The target was suppressor of cytokine signaling 2 from Ditrysia.

Target sequence: MVVKLPDACVEVPISSWSGACPNCRHELRVSLAACPGKRQPHTPLTPPFTVSHTYFTPYTTTLPPLDDSLRRLDETYRALRLSGWYYGRLDWQGARSLLKDASVGAFLIRNSGDSNFIFALSVQTDRGPTSVRLHFEEGFFRLDCDRLQVRCMPRFRCVVELIQHYTRETREGQRGVGTVWVDRDGCPHSPVLLSTPLRKEPPSLMHAARLAVHRTLDSNPLKPKLWCAPKHRLLPLPSTLIDYLGEYPYSV

Starting minibinder sequence: MTLQEMRDFVREFDEEQRRLGRRLSRREFMREFLRALKRKMARLAGEDPDIYDSDDDDSDDSFYLRRR

This is the structural model for those sequences.
């Protein structure tokens, strides 16, 4: 069943929730019907105050304006520069060399050598280092995946957000749900585990504190389904510190 | 890089493709654009941008995720 998904970034709910995309639903909206999807809840009943609402599947029917794609690329590059685990030009052989003595689940982001992809994720597994490419399609990032599962893959506005999602899945240890790396021959290789970024250098004290705040917010039992604003803006802090937290809104 | 600098980069890239007389499909456009973007980011980082002048068949990047 294909329910037209709301436009992820064009709407703010006035009288109902804006339940389109994961975290980007703070800025979205379209209303055609109540949003039943557990993975992508929506509330299409709200009259728009700024934009019309339409549901689209993000991967098939609507290409975002070029400006939105550029904004997301810019946001990703800014976040990667601040992350400490973006290695840029590093090739696969260099990434393998850095990861070979790292613990299982150590990872980094680098540029892909394949011109069809902008980034690659390199990760240490229990069978040695491997790499997977990141797709950038219709203004969103996803990991390369089994061809039959593309429609089910989570998609993200930022590579750091994507990585945060998978590190969270590793930390939460989902029983009975197997996600594996598959080699180029189609053979299952190793579990997908993303634990600790391989940093080029230790984070500054301020950045480490920022990560700790976001980690705490991620653990807080706040009711995010009722909230349209990022959690860090709810803290009783001066605006300067709120802005600093928002510059890198991630826990990894 | 600022958003305006990114917009300027895209505009200059698009003008260069027209100047070269290229008629690119959407997929080909993204491929060339990503190559040009990687070159620009390498230059801003003080690295050799020419490494991205050709396709590099990095076969080790061919792993992918499967959910059971």
């Amino acid at each position: 069943m294909v329910v037209k998904l709301p436009d992820a970034c064009v709407e703010v709910p006035i009288s109902s929730w804006s339940g389109a995309c994961p975290n980007c639903r703070h800025e979205l909206r379209v209303s055609l019907a109540a949003c039943p999807g557990k993975r992508q809840p929506h509330t299409p009943l709200t009259p728009p105050f700024t934009v019309s609402h339409t549901y689209f599947t993000p991967y098939t029917t609507t290409l975002p304006p070029l400006d939105d794609s550029l904004r997301r690329l810019d946001e990703t590059y800014r976040a990667l520069r601040l992350s400490g685990w973006y290695y840029g030009r590093l090739d696969w052989q260099g990434a393998r060399s850095l990861l070979k003595d790292a613990s299982v689940g150590a990872f980094l982001i680098r540029n892909s050598g394949d011109s069809n992809f902008i980034f690659a994720l390199s990760v240490q597994t229990d069978r040695g280092p491997t790499s997977v490419r990141l797709h950038f399609e219709e203004g969103f990032f996803r990991l390369d995946c089994d061809r039959l599962q593309v429609r089910c893959m989570p998609r993200f506005r930022c590579v750091v957000e994507l990585i945060q999602h998978y590190t969270r899945e590793t930390r939460e240890g989902q029983r009975g749900v197997g996600t594996v790396w598959v080699d180029r021959d189609g053979c299952p290789h190793s579990p997908v585990l993303l634990s600790t970024p391989l940093r080029k250098e230790p984070p500054s004290l301020m950045h480490a504190a920022r990560l700790a705040v976001h980690r705490t917010l991620d653990s807080n039992p706040l009711k995010p389904k009722l909230w349209c604003a990022p959690k860090h803006r709810l803290l009783p802090l001066p605006s300067t510190l709120i802005d600093y937290l928002g510059e890198y809104p991630y826990s990894v | 890089m600022t958003l305006q600098e990114m917009r300027d980069f895209v505009r200059e890239f698009d003008e260069e493709q027209r100047r070269l007389g290229r008629r690119l499909s959407r997929r080909e456009f993204m491929r060339e654009f990503l190559r040009a973007l990687k070159r620009k980011m390498a230059r801003l980082a003080g690295e050799d941008p020419d490494i991205y002048d050709s396709d590099d068949d990095d076969s080790d990047d061919s792993f992918y995720l499967r959910r059971r």

All structures and outcomes were computed rather than measured, each effect coming from a comparison of predicted interfaces.

The first round applied p.Tyr64Phe to the starting binder, and the ranking stayed about level. In the binder's C-terminal strand, either ring lay against target Asp144, Cys145, Asp146 and Val182, while the backbone hydrogen-bonded to that of Val182. The tyrosine hydroxyl therefore seemed to add little. The starting design remained the template, the best design so far and the basis for the next edit.

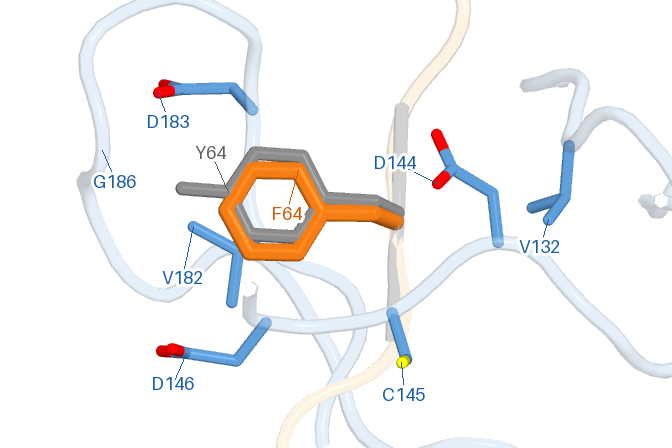
The edit p.Tyr64Phe near target Asp144, Cys145 and Val182, with the old side chain gray, the new one orange and target residues blue. The close-ups each come from a single predicted structure, whose polar contacts are dashed; the discussion ignores those that don't recur across predictions.

Round two combined p.Asp55Ser with p.Asp57Gly, and the pair was predicted to bind far better. Binder Asp55 had hydrogen-bonded to target Ser115, whereas Ser55 had no stable partner, nor did either residue at loop position 57. Elsewhere, binder Leu3, Met30 and Phe33 gained packing against target Asp74, Leu66 and Leu70, respectively, while contacts with target Leu73, Ser115 and Phe117 were lost. The helices may have settled differently, but the local contacts did not explain the gain, and neither edit could be credited alone. Both entered the template.

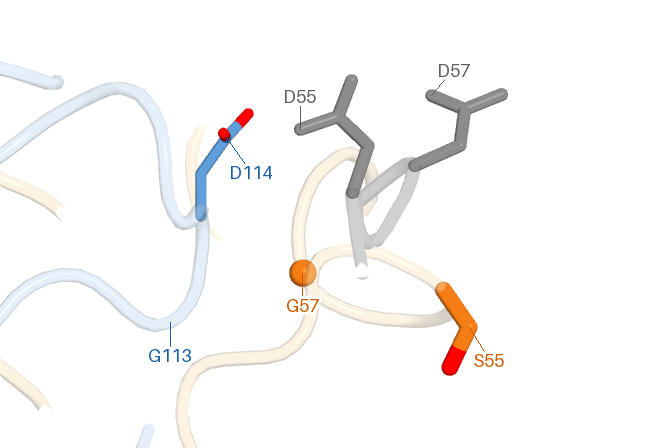
The edits p.Asp55Ser and p.Asp57Gly near target Gly113 and Asp114, with the old binder laid onto the new pose.

In round three, p.Arg27Gly and p.Tyr64Val together ranked far worse, and the template was kept. Binder Arg27 had made no lasting target contact, while Tyr64 had rested on target residues 144 to 146 and Val182. The variant could not be placed reliably on the target. Glycine might have destabilized the second helix, or valine might have covered too little surface, but the two effects were not separated.

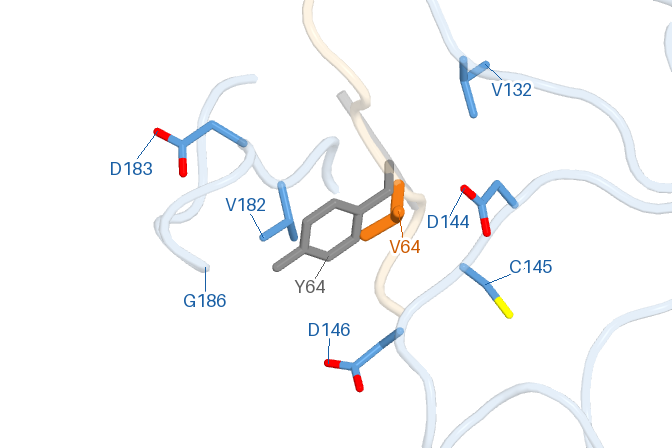
The edit p.Tyr64Val beside target Asp144, Cys145, Asp146 and Val182.

Round four paired p.Leu3Phe with p.Arg31Ala, which the calculation strongly disfavored. Binder Leu3 had nestled against target Leu70, Arg71 and Asp74, whereas binder Arg31 had only grazed target Asn116. With no trustworthy model of the new complex, the loss could not be traced to the bulkier ring or to the missing arginine. Both edits were dropped.

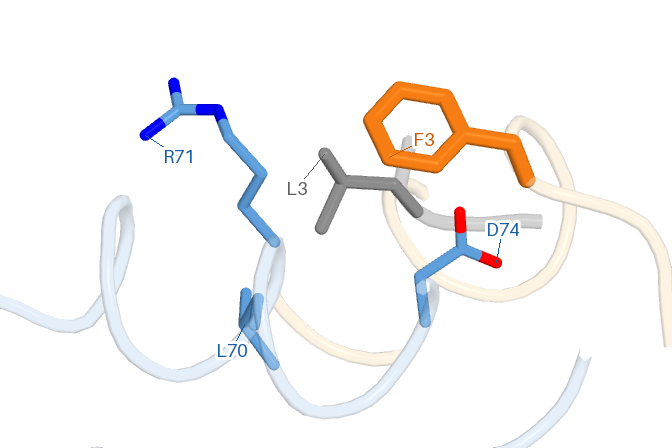
The edit p.Leu3Phe beside target Leu70, Arg71 and Asp74.

The edit in round five, p.Leu65Ile, left predicted binding essentially unchanged. Like leucine, isoleucine sat among target Met153, Tyr166, Thr179, Trp181 and Val192 and kept the backbone hydrogen bonds to Asp144 and Asp146. It also reached target Leu143 and Cys145, while binder Arg66 lost its packing against target Asp146. This largely hydrophobic pocket apparently accepted either branching pattern, and the template retained leucine.

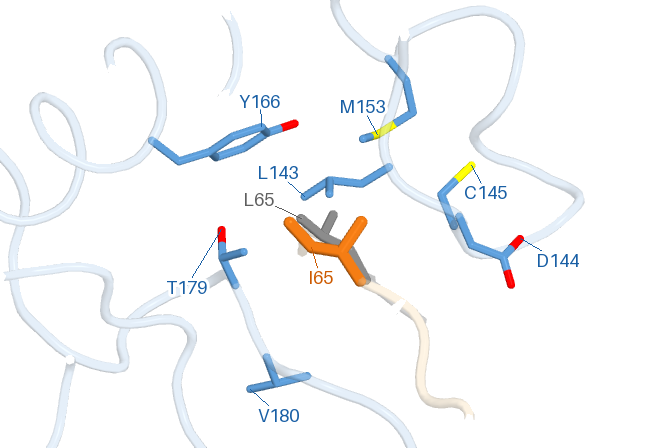
The edit p.Leu65Ile among target Leu143, Met153, Tyr166 and Thr179.

Round six introduced p.Val10Met, which was predicted to strengthen binding. Both side chains reached from the binder's first helix to target Leu66 and Leu70. With methionine, binder Arg26 and Phe29 also met target Leu66, and binder Tyr52 met target Gly113. Methionine is longer, more flexible and better suited to a helix than valine, so it may have helped both helices fit around this nonpolar patch. The variant became the template.

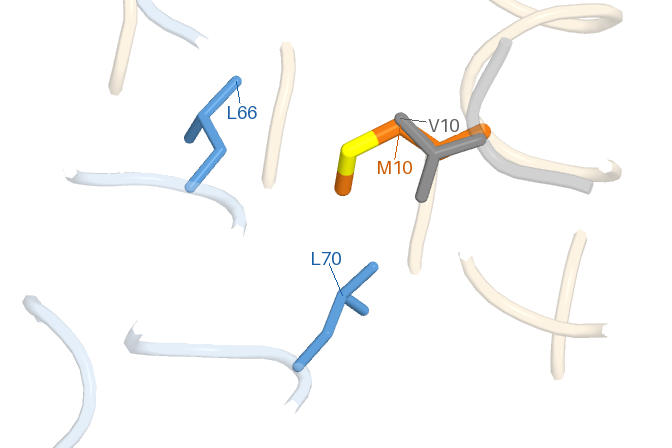
The edit p.Val10Met facing target Leu66 and Leu70.

With p.Ile51Arg, round seven produced a near tie, and the template stood. Isoleucine in this binder loop had only brushed target Gly113, and arginine made similarly faint contact with target Arg89, Asp91 and Gly113. Binder Ser62 also stopped packing against target Arg184. The added charge formed no salt bridge, consistent with a peripheral position.

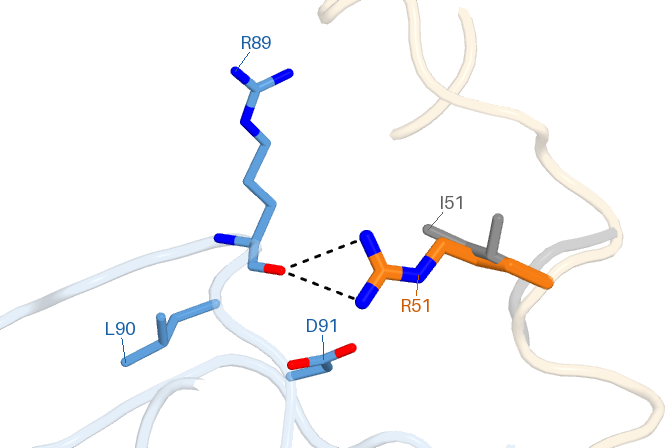
The edit p.Ile51Arg near target Arg89 and Asp91, with the old binder superimposed on the new pose.

Round eight tested p.Arg22Leu, which the calculation neither favored nor disfavored. Neither side chain engaged the target steadily from this loop, which probably explained why exchanging charge for hydrophobicity mattered so little. A hydrogen bond appeared between the backbone of binder Gly57 and target Arg133 without evident benefit. The edit was not kept.

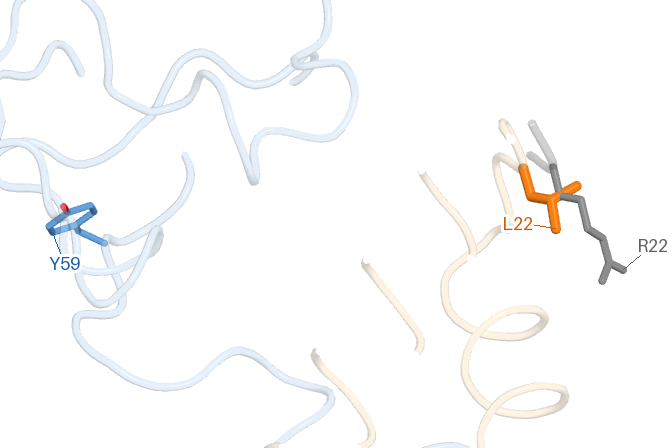
The edit p.Arg22Leu shown with target Tyr59.

In round nine, p.Arg26Leu was predicted to weaken binding greatly and was discarded. Arg26, in the binder's second helix, had lain against target Phe56 and Leu66, and the leucine variant gave no dependable binding geometry. Arginine offers a long aliphatic stem and a flat charged tip that can associate with aromatic rings. A shorter, branched side chain plausibly could not replace it, even beside nonpolar partners.

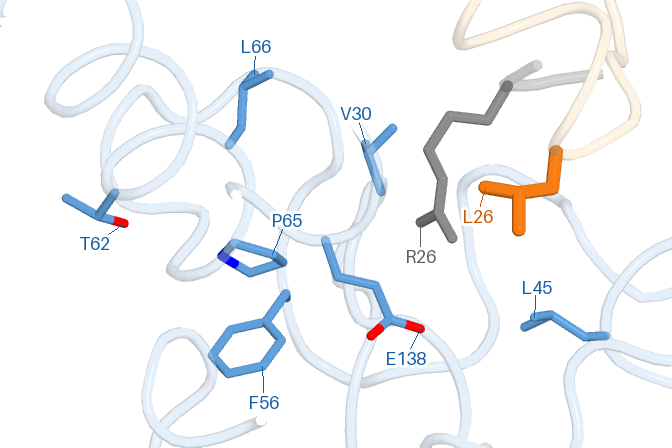
The edit p.Arg26Leu near target Phe56, Pro65, Leu66 and Glu138.

Round ten made the edit p.Arg7Leu, and the design ranked worse. From the binder's first helix, Arg7 had formed a salt bridge with target Asp67, despite sitting near the like charge of target Arg71. Leucine instead packed against target Asp67 and Leu70. Nonpolar contact seemed a poor substitute for pairing with the carboxylate, and arginine stayed in the template.

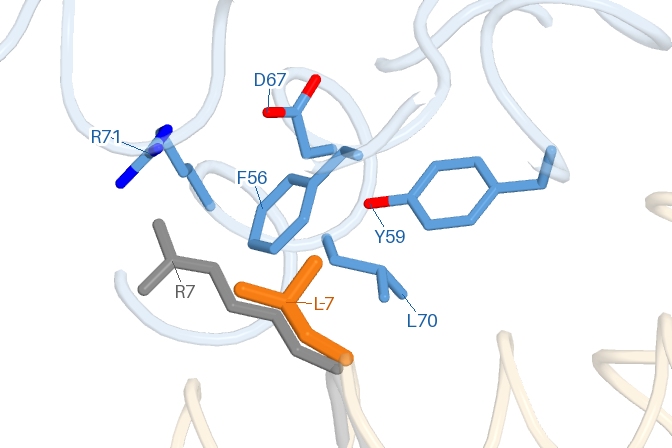
The edit p.Arg7Leu beside target Asp67, Leu70 and Arg71.

Round eleven restored the original loop through p.Ser55Asp and p.Gly57Asp, with no clear change in rank. Binder Asp55 regained its hydrogen bond to target Ser115 but lay near the negative charge of target Asp114, and binder Asp57 leaned on target Arg184. Neighboring loop contacts also shifted. The reversal, now made with binder Met10 present, did not undo the large gain of round two, so the aspartates could not be called harmful in themselves. The contacts left this asymmetry unexplained, and the template kept Ser55 and Gly57.

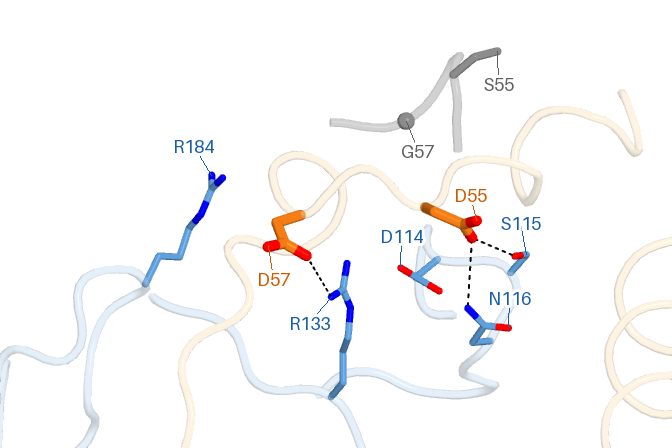
The edits p.Ser55Asp and p.Gly57Asp near target Asp114, Ser115 and Arg184, with the old binder overlaid on the new pose.

In round twelve, p.Met30Phe was comparable to the template by the score and was not adopted. Methionine in the binder's second helix had touched target Leu66, and phenylalanine extended that contact to target Ser69 and Phe136. Binder Leu34 meanwhile lost its hold on Phe136, suggesting that the ring mostly redistributed the packing.

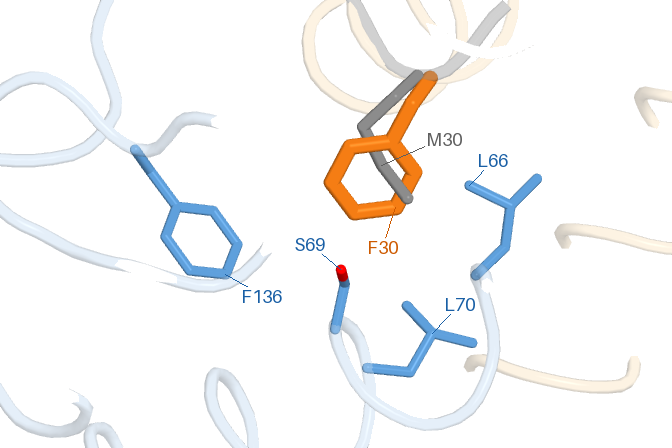
The edit p.Met30Phe among target Leu66, Ser69 and Phe136.

Round thirteen joined p.Leu3Phe to p.Arg67Tyr, and the result was inferior by the score. Binder Phe3 kept leucine's partners, target Leu70, Arg71 and Asp74. Binder Tyr67 preserved the backbone hydrogen bond to target Gln149 and the contact with Thr179, and added packing against Gln149, Cys152 and Met153. These contacts did not account for the decline. Phe3 had now appeared in two disfavored pairs, which cast suspicion on it without isolating its effect. Neither edit was retained.

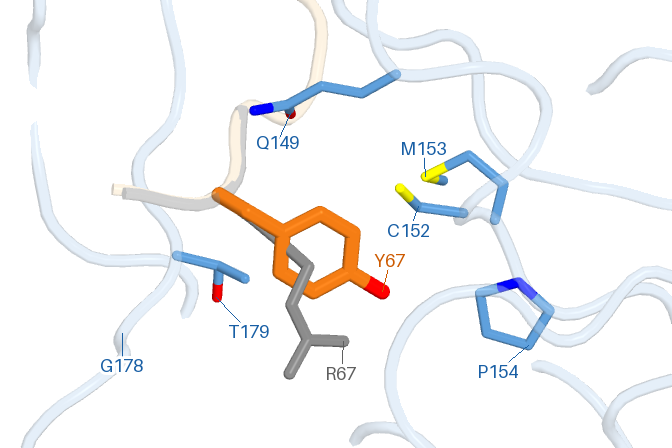
The edit p.Arg67Tyr near target Gln149, Cys152, Met153 and Thr179.

The edit p.Phe63Thr, in round fourteen, was predicted to bind about as well as the template. Threonine maintained the backbone pairing with target Ser131 and the packing against Val182, Asp183 and His189. It hydrogen-bonded to target Thr130, where the ring had packed, and touched Trp181. Nearby, binder Asp61 gained polar contacts with target Trp92, Arg96 and Thr130. These may have offset the lost aromatic surface, but the template kept Phe63.

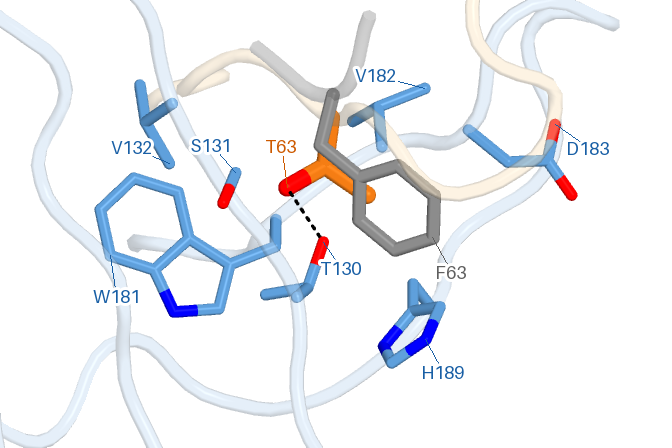
The edit p.Phe63Thr beside target Thr130, Ser131, Val182 and His189.

Round fifteen brought p.Tyr52Ile and p.Asp61Pro, and the ranking hardly moved. Binder Tyr52 had rested on target Gly113, which isoleucine scarcely reached. Binder Asp61 had formed a salt bridge with target Arg110, whereas proline lay against target Trp92, Thr130 and Ser131, its backbone hydrogen-bonded to target Arg184. The loop appeared able to trade one kind of contact for another, though opposing effects of the edits remained possible. The template was unchanged.

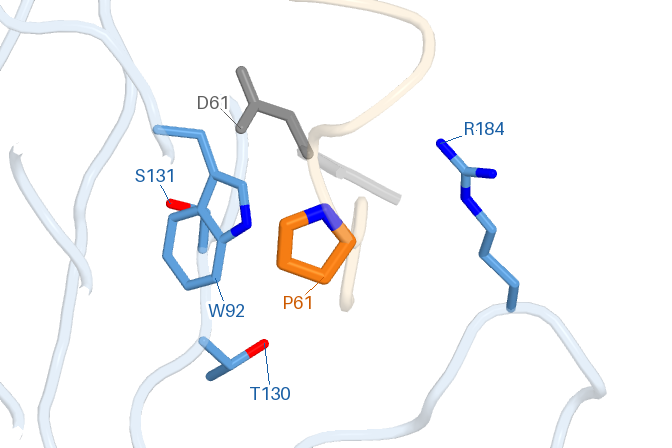
The edit p.Asp61Pro near target Trp92, Thr130, Ser131 and Arg184, with the old binder laid onto the new pose.

In round sixteen, p.Asp60Gly with p.Arg67Leu made no appreciable difference to predicted binding. Binder Asp60 had packed and hydrogen-bonded with target Trp92, while glycine merely skimmed target Arg184. Binder Leu67 kept the backbone hydrogen bond to target Gln149 and exchanged packing at Thr179 for Gln149, Cys152 and Met153. That bond had persisted with arginine, tyrosine and leucine, suggesting little dependence on the side chain. Neither edit was carried forward.

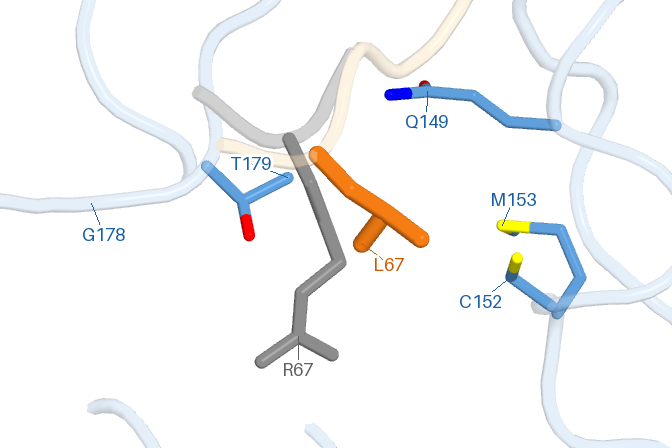
The edit p.Arg67Leu near target Gln149, Cys152 and Met153.

The best design overall was the template from round six, carrying p.Val10Met, p.Asp55Ser and p.Asp57Gly. It ranked far better than the start, and its interface was predicted with confidence.

Final sequence: MTLQEMRDFMREFDEEQRRLGRRLSRREFMREFLRALKRKMARLAGEDPDIYDSSDGDSDDSFYLRRR

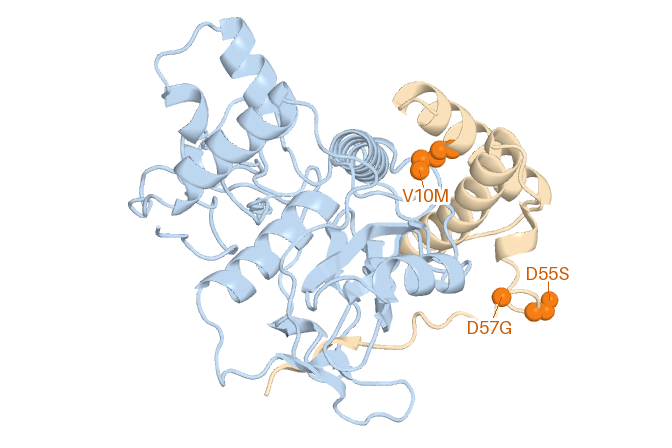
The whole final complex, with the target pale blue, the binder pale orange and side chains that differ from the start as orange spheres.

Taken together, the predictions favored a binder whose helices covered target Leu66 and Leu70 with nonpolar side chains at positions 3, 6, 10, 29, 30 and 33, with methionine preferred over valine at 10. They favored arginine over leucine at binder position 7, opposite target Asp67, and especially at 26, against target Phe56 and Leu66. Binder Arg35 and Lys38 hydrogen-bonded to the target loop around Ser115, although neither was varied.

Binder residues 63 to 68 supplied another anchor through backbone hydrogen bonds. Here the predictions accepted phenylalanine or threonine at 63, tyrosine or phenylalanine at 64, and leucine or isoleucine in the pocket at 65. The binder's loops were mostly tolerant, and the advantage of Ser55 with Gly57 seemed to depend on context. The changes to avoid, by these predictions, were leucine at binder position 7 or 26, Gly27 together with Val64, and Phe3 together with either Ala31 or Tyr67.